The target is a colicin D immunity protein domain-containing protein from Nocardiaceae. Its site spans helices, where hydrophobic and acidic side chains mingle, and a neighbouring acidic loop.

Target sequence: MTKHQISVEAMLSQYRELIEAFVQEEISADDFETNFIRIFTNDKSQMPGSEFIILENLFFDVGDYVSDPVLRDSPEDLSGEQLRERAAVTYSKLFGLE

Starting antibody Fv: VH: QVQLQQSDAELVKPGASVKISCKASGYTLTKKALHWVKQKPEQGLEWIGYINPKYDVAKYNEKFKGKATLTADKSSSTAYMQLNSLTSEDSAVYFCKMHKPGYWGQGTTLTVSS VL: DIVMTQSQKFMSTSLGNRVSVTCKASQNIEDSVAWFQQKPGQSPKTLIYSASNRHSGVPDRFTGSGSGTDFTLTINNVQSEDLAEYFCQQDYLFPWTFGGGTKLEIK

Structure prediction before any mutation:
Amino acid sequence: MTKHQISVEAMLSQYRELIEAFVQEEISADDFETNFIRIFTNDKSQMPGSEFIILENLFFDVGDYVSDPVLRDSPEDLSGEQLRERAAVTYSKLFGLE
Amino acid sequence: QVQLQQSDAELVKPGASVKISCKASGYTLTKKALHWVKQKPEQGLEWIGYINPKYDVAKYNEKFKGKATLTADKSSSTAYMQLNSLTSEDSAVYFCKMHKPGYWGQGTTLTVSS
Amino acid sequence: DIVMTQSQKFMSTSLGNRVSVTCKASQNIEDSVAWFQQKPGQSPKTLIYSASNRHSGVPDRFTGSGSGTDFTLTINNVQSEDLAEYFCQQDYLFPWTFGGGTKLEIK
Repeated sequence: MTKHQISVEAMLSQYRELIEAFVQEEISADDFETNFIRIFTNDKSQMPGSEFIILENLFFDVGDYVSDPVLRDSPEDLSGEQLRERAAVTYSKLFGLE
Repeated sequence: QVQLQQSDAELVKPGASVKISCKASGYTLTKKALHWVKQKPEQGLEWIGYINPKYDVAKYNEKFKGKATLTADKSSSTAYMQLNSLTSEDSAVYFCKMHKPGYWGQGTTLTVSS
Repeated sequence: DIVMTQSQKFMSTSLGNRVSVTCKASQNIEDSVAWFQQKPGQSPKTLIYSASNRHSGVPDRFTGSGSGTDFTLTINNVQSEDLAEYFCQQDYLFPWTFGGGTKLEIK
């Protein structure tokens, strides 16, 4: 592996278990939001490239998540189930090489 | 009704800084990220970056790192873009744009007179 | 960076006609394309997102199509108010990039 590939894998390793747990319904959408934002906003190992862009798109999806159904007042707002669907796509793009 | 109201046109000297505002109404500022876009006369559009006010995260096009600084003030429902060390190449119309849905501000014309 | 190419800079048509504005991406971007309309002296307005979805309030005579690398904005029954510049934008990867634009003139 190149130095770039090693750095990308180091970045991705911070997210793999969290995203997997959310996709597998082991944690709630609220817990996923809290932990994903904490990791993403404190990530010192961010590497420019397509893998980071995929994570950043998920960051935007997390931003669209609205926990309280009463407060969902826009077609762009995501439920916890919709966020999980987005996380599943993200997981497949980053880790599901089948 | 969603609206992004930008500050008035600016005429500035080279080397100065300017701060362009984008006031959000009709939605809560923190619910959506805002993008900033540059348009020069007779040229295309360039993406400058975004700010996500919900999480205080900003991301920049590499071309604009050091040139632009993006901030947001929740209490005034206003996002800002500061442009530093202005040159004639910075003369353009600047737009703020909501990430989703894609509403645009009316634009702010910046003229840097050399 | 992903390059978005609009090969026709100008198009001319008559009222009631059908026109198609094309956009080509330098790599596969799935359906991650938006289309904007900019009338003279105005800000852009979003017409289409995700290749084929109309933004709120956009007339159904505007349709978007395509996936992968080739995308088309089709305007059916062209109206006088459609005098504008049309450009595509990819939102697949940052930095977001825009096509160079296609100016539609109406005879």

Every structure and binding outcome here comes from computation, not experiment. Numbering runs sequentially along each chain. Antibody residues carry VH or VL, and the others belong to the target.

## Round 1

Q: What happens when VH Y50R and N52D are made together in CDR-H2?

A: The pair is predicted to be damaging. Originally, VH Tyr50 hydrogen-bonds to Glu56 and rests on Phe60, while VH Asn52 grazes Phe59. The variant has no reliable pose. Charges may suit this aromatic patch poorly, but neither change can be blamed alone.

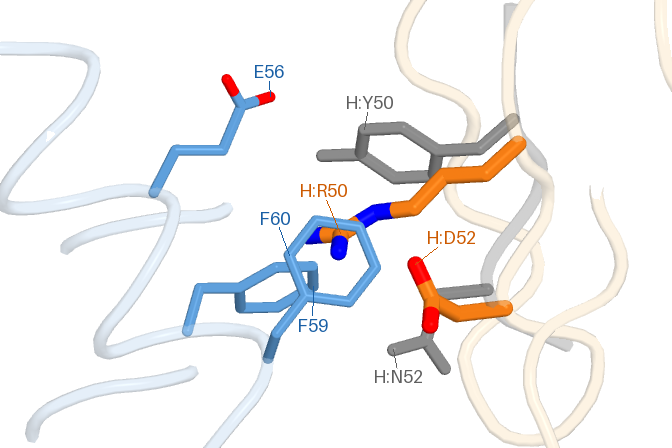
VH Y50R and N52D are overlaid on the earlier pose near Glu56, Phe59 and Phe60, with old side chains gray, new ones orange and target residues blue. In every panel, a dashed line is a polar contact in that particular model; some don't hold up in repeat predictions, and the text doesn't count them.

## Round 2

Q: How do VH Y50D and Y55W fare in the same loop?

A: Together they are predicted to be damaging, and the binding mode becomes uncertain. VH Tyr55 normally hydrogen-bonds to Glu33 and lies against Ile37, Phe59 and Gly63. Tryptophan lacks its hydroxyl, and VH Asp50 might repel Glu56. Either could be responsible.

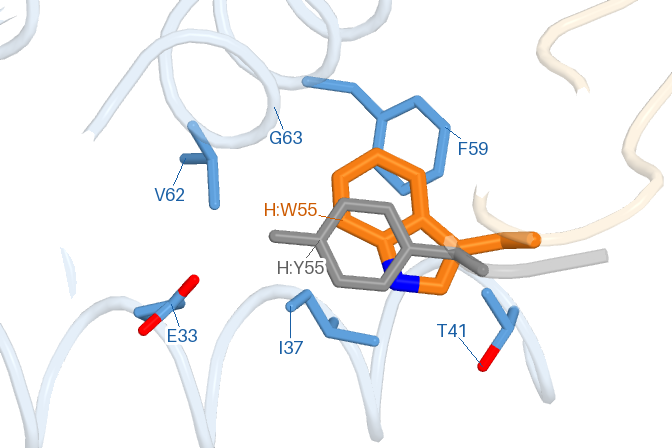
VH Y55W is shown with Glu33, Ile37 and Phe59.

## Round 3

Q: What does VH H99L do in CDR-H3?

A: It is predicted to be damaging. VH His99 packs against Phe60, whereas the leucine variant cannot be placed with confidence. A flat ring may fit there better than a branched chain.

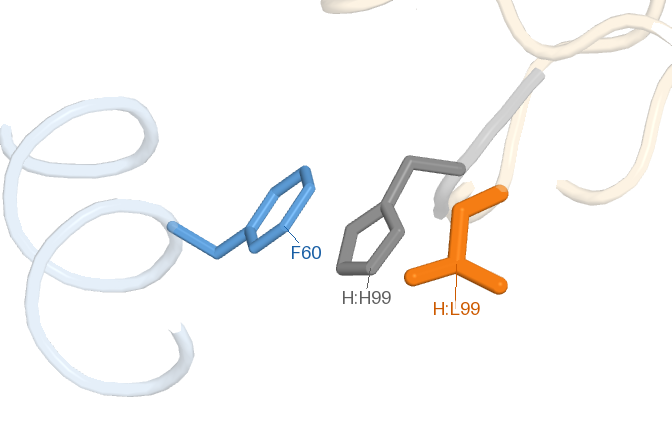
VH H99L is overlaid on the earlier pose beside Phe60.

## Round 4

Q: What is the effect of VH Y50L by itself?

A: The prediction is that it is damaging, with no dependable pose. Leucine is hydrophobic but lacks the ring that meets Phe60 and the hydroxyl that reaches Glu56, suggesting that hydrophobicity alone is insufficient.

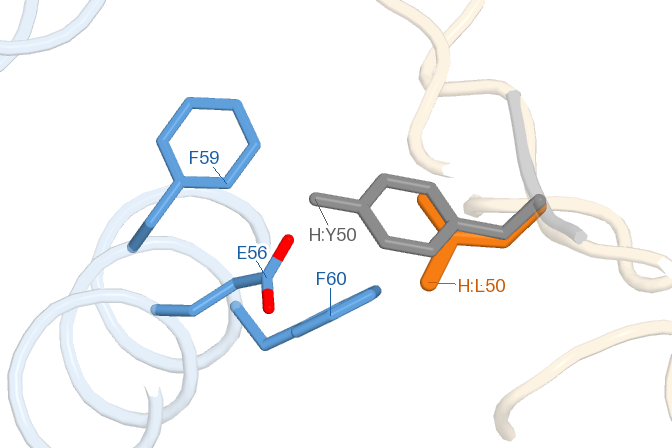
VH Y50L is overlaid on the earlier pose near Glu56, Phe59 and Phe60.

## Round 5

Q: How does VH N52F in CDR-H2 compare with the start?

A: It is predicted to be advantageous and is carried forward. Where asparagine only brushed Phe59, phenylalanine packs against Phe59, Phe60 and Gly63. Glycine has no side chain, which probably leaves room for the ring to lie close to the helix.

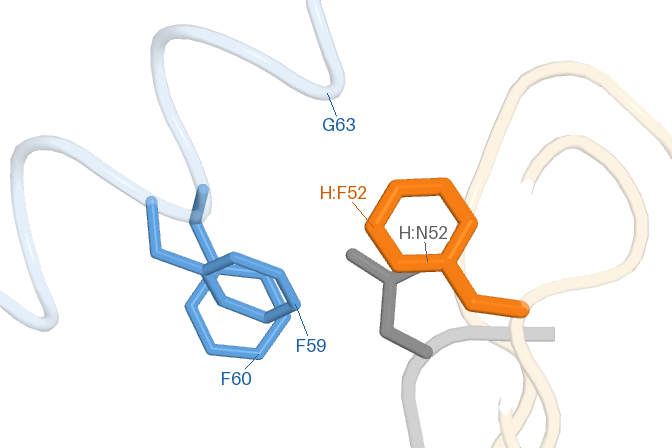
VH N52F is shown with Phe59, Phe60 and Gly63.

## Round 6

Q: What follows from VH V57I in CDR-H2?

A: The change is predicted to be tolerated, ranking about level with the best design so far, and is not kept. Isoleucine retains valine's contact with Thr41 and also reaches Phe59. Meanwhile, VH Lys31 loses a hydrogen bond to the Leu71 backbone, perhaps offsetting the gain.

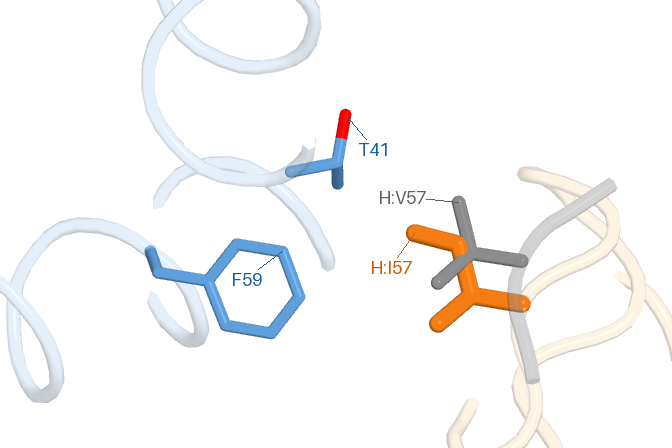
VH V57I is shown with Thr41 and Phe59.

## Round 7

Q: How does VH Y50K fare?

A: It is predicted to be severely damaging. In the best design so far, VH Tyr50 only skims Phe59, yet lysine leaves no trustworthy pose. That light contact does not explain the loss, though the ring may help shape the surrounding interface.

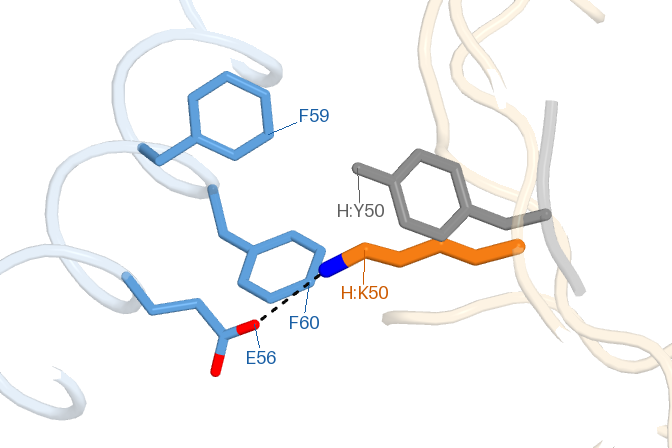
VH Y50K is shown with Glu56, Phe59 and Phe60.

## Round 8

Q: What comes of combining VH H99M and P101L in CDR-H3?

A: The combination is predicted to be very damaging. VH His99 sits on Phe60 and VH Pro101 on Glu76, but the variant's placement is uncertain. Losing the histidine ring may matter, as in round 3, and so may losing proline's rigidity.

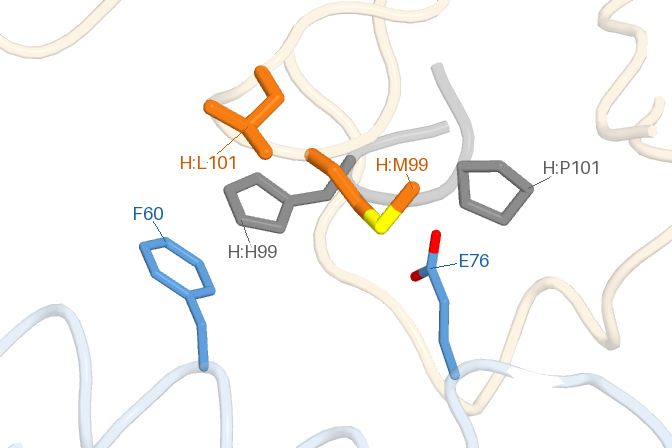
VH H99M and P101L are shown with Phe60 and Glu76.

## Round 9

Q: What does VH F52K do?

A: This change is predicted to be highly damaging, and no convincing pose emerges. It removes the ring covering Phe59, Phe60 and Gly63. Although the target is acidic overall, this patch probably offers a partly buried charge little compensation.

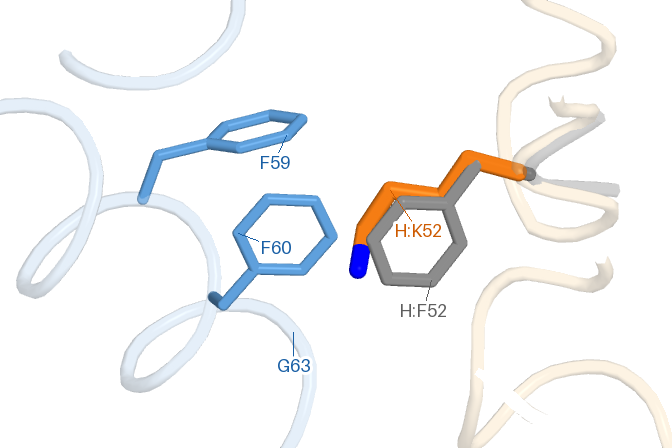
VH F52K is overlaid on the earlier pose near Phe59, Phe60 and Gly63.

## Round 10

Q: What is the effect of VL L93A in CDR-L3?

A: It is predicted to be strongly advantageous, giving a new best design so far. VL Leu93, which began on Ile53, lies against Pro48 in the preceding design. Alanine rests on Ile53, and VH Lys59 gains a salt bridge with Glu56. The smaller side chain may let the antibody settle more snugly.

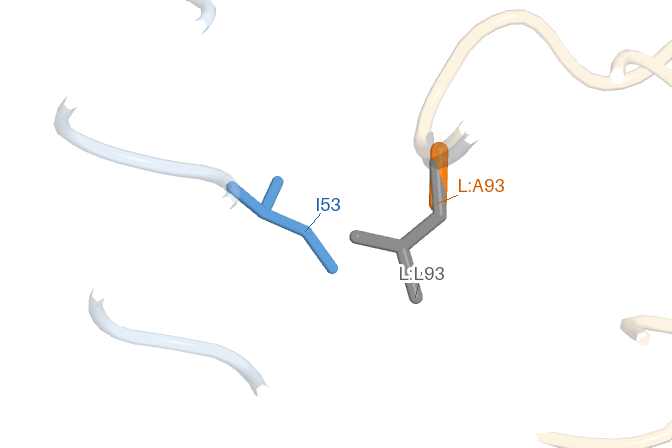
VL L93A is shown beside Ile53, with the old binder overlaid on the new pose.

## Round 11

Q: How do VH A33H in CDR-H1 and VH K100R in CDR-H3 fare together?

A: They are predicted to be severely damaging. VH His33 packs on Phe60, which alanine hardly reached. VH Arg100 keeps lysine's contacts with Asp64 and Glu76 and adds a salt bridge to Asp61, but lies near the like-charged Arg86.

Elsewhere, VH Phe52 loses Phe60, and VH Tyr55 loses Phe59 and a hydrogen bond to the Val62 backbone. The added bulk may displace these rings, though the pairing hides which change is responsible.

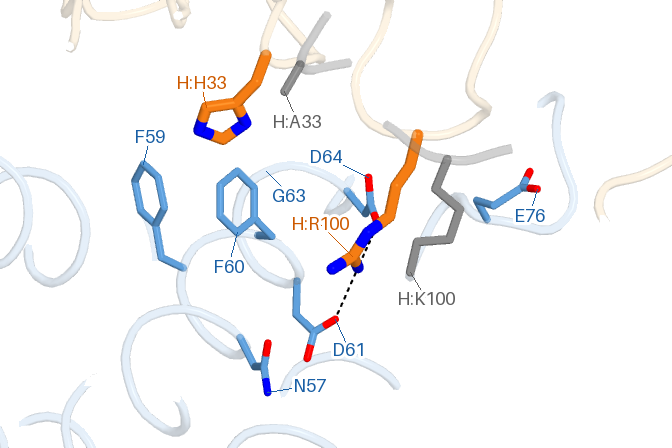
VH K100R and A33H are shown with Phe60, Asp61, Asp64 and Glu76.

## Round 12

Q: What happens when VH K100N is paired with VL S32K in CDR-L1?

A: The pair is predicted to be advantageous, and both changes are kept. VH Asn100 replaces the salt bridge to Asp64 with a hydrogen bond and still touches Glu76. VL Lys32 grazes Asn57, where serine had no steady contact.

In addition, VH Ala33 packs on Phe60, VH Pro101 meets Ser74, and VL Glu30 forms a salt bridge with Lys93. The overall fit seems to improve, but neither change earns sole credit.

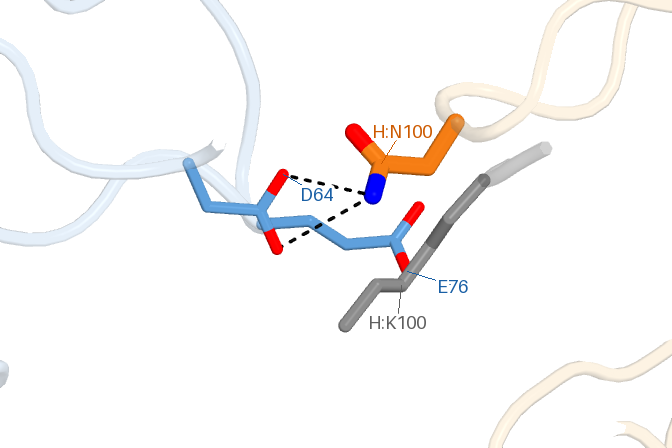
VH K100N is shown with Asp64 and Glu76.

## Round 13

Q: What does VH N100G do?

A: It is predicted to be damaging. Glycine gives up the contacts with Asp64 and Glu76. VH Pro101 leaves Ser74, VL Tyr49 leaves Glu76, and the VL Tyr92 backbone loses its hydrogen bond to Asn57. VH Lys32 gains a salt bridge with Glu76, apparently too little to compensate for what may be a looser loop.

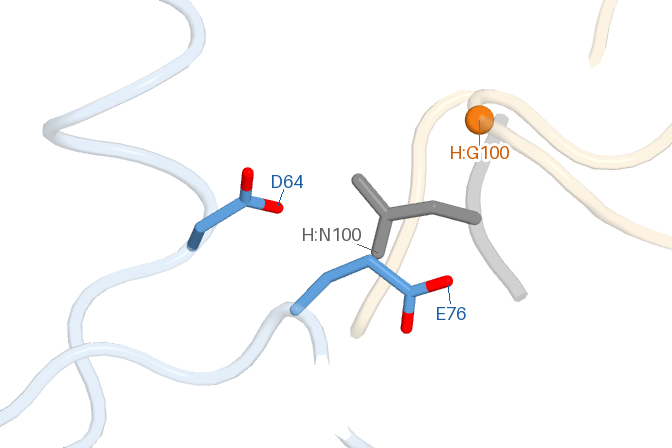
VH N100G is shown with Asp64 and Glu76.

## Round 14

Q: How does VH F52L compare?

A: Leucine is predicted to be damaging here. It keeps Phe59 but misses Phe60 and Gly63, and the contacts with Thr41, Ser74 and Lys93 noted earlier disappear. VH Lys54 gains hydrogen bonds to the Gly63 and Tyr65 backbones, and VH Tyr55 packs on Glu33, but these seemingly cannot replace the broad ring.

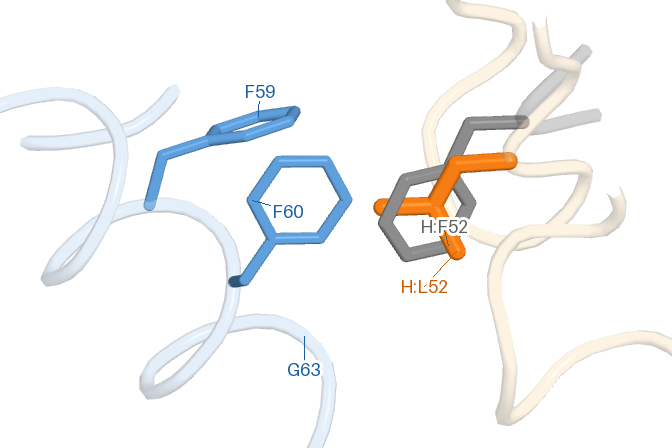
VH F52L is shown with Phe59, Phe60 and Gly63.

## Round 15

Q: What follows from VH Y55L alone?

A: The modelled effect is highly damaging. Leucine still touches Ile37 and Phe59 but loses Gly63 and the hydrogen bond to Glu33. The VL Tyr92 backbone also loses its bond to Asn57. Tyrosine probably suits this spot because it both packs and donates a hydrogen bond.

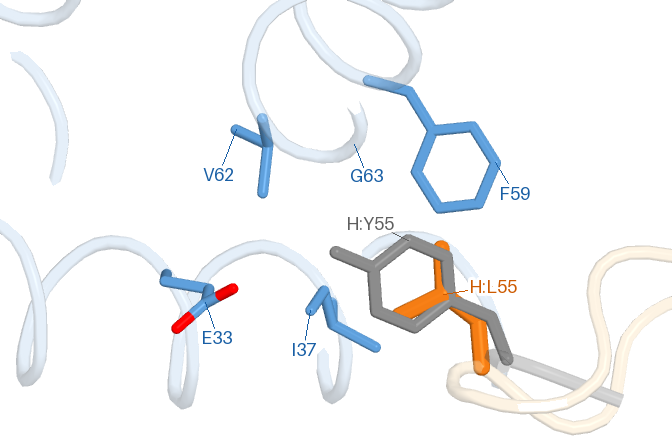
VH Y55L is shown with Glu33, Ile37, Phe59 and Gly63.

## Round 16

Q: What is the effect of VH K31Y in CDR-H1?

A: It is predicted to be tolerated, with about the same rank, and is not retained. Tyrosine gives up salt bridges with Asp73 and Asp77 and only brushes Gly63, while VH Lys32 loses its salt bridge to Asp64. However, VH Asn100 now packs on Asp64 and hydrogen-bonds to Ser74 and Asp77, which may balance the losses.

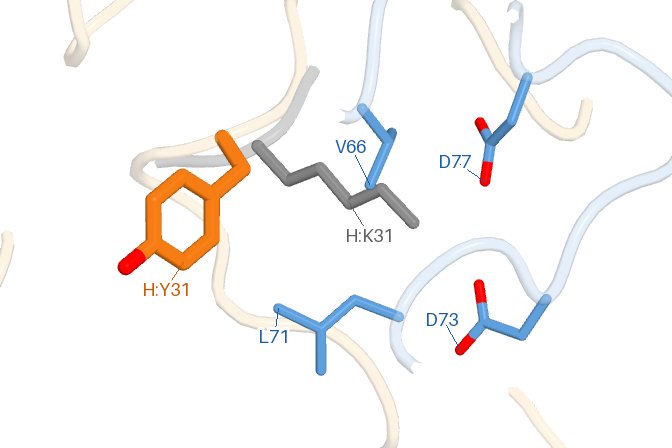
VH K31Y is shown with Leu71, Asp73 and Asp77.

## What this target wants

The best design overall comes from round 12. It carries VH N52F and K100N with VL S32K and L93A, has a confidently modelled interface, and is predicted to bind far better than the start.

Final sequence: VH: QVQLQQSDAELVKPGASVKISCKASGYTLTKKALHWVKQKPEQGLEWIGYIFPKYDVAKYNEKFKGKATLTADKSSSTAYMQLNSLTSEDSAVYFCKMHNPGYWGQGTTLTVSS VL: DIVMTQSQKFMSTSLGNRVSVTCKASQNIEDKVAWFQQKPGQSPKTLIYSASNRHSGVPDRFTGSGSGTDFTLTINNVQSEDLAEYFCQQDYAFPWTFGGGTKLEIK

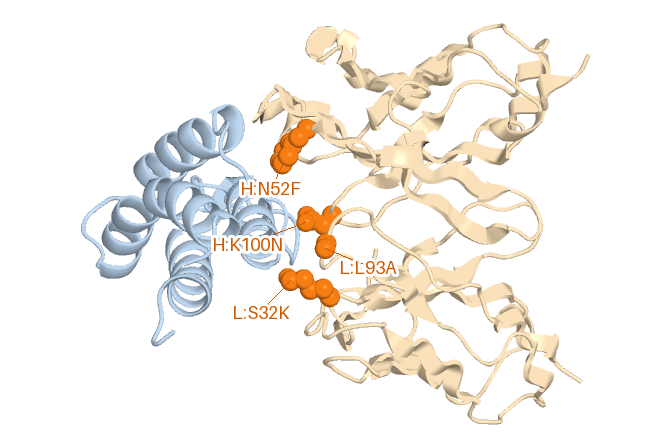
The final complex has the target in pale blue, the binder in pale orange and the changed side chains as orange spheres.

The predictions favor rings around Phe59, Phe60 and Gly63: VH Tyr50, Phe52, His99 and Tyr55, whose hydroxyl also reaches Glu33. They favor a small side chain at VL 93 against Ile53, and VH Asn100 over glycine beside Asp64. Around this core, VH lysines 31, 32, 54 and 59 pair with acidic residues, and VL Glu30 pairs with Lys93, although VH Lys31 appears replaceable.

The predictions argue against leucine in place of any of those rings, lysine at VH 50 or 52, and enlarging VH 33 and 100 together.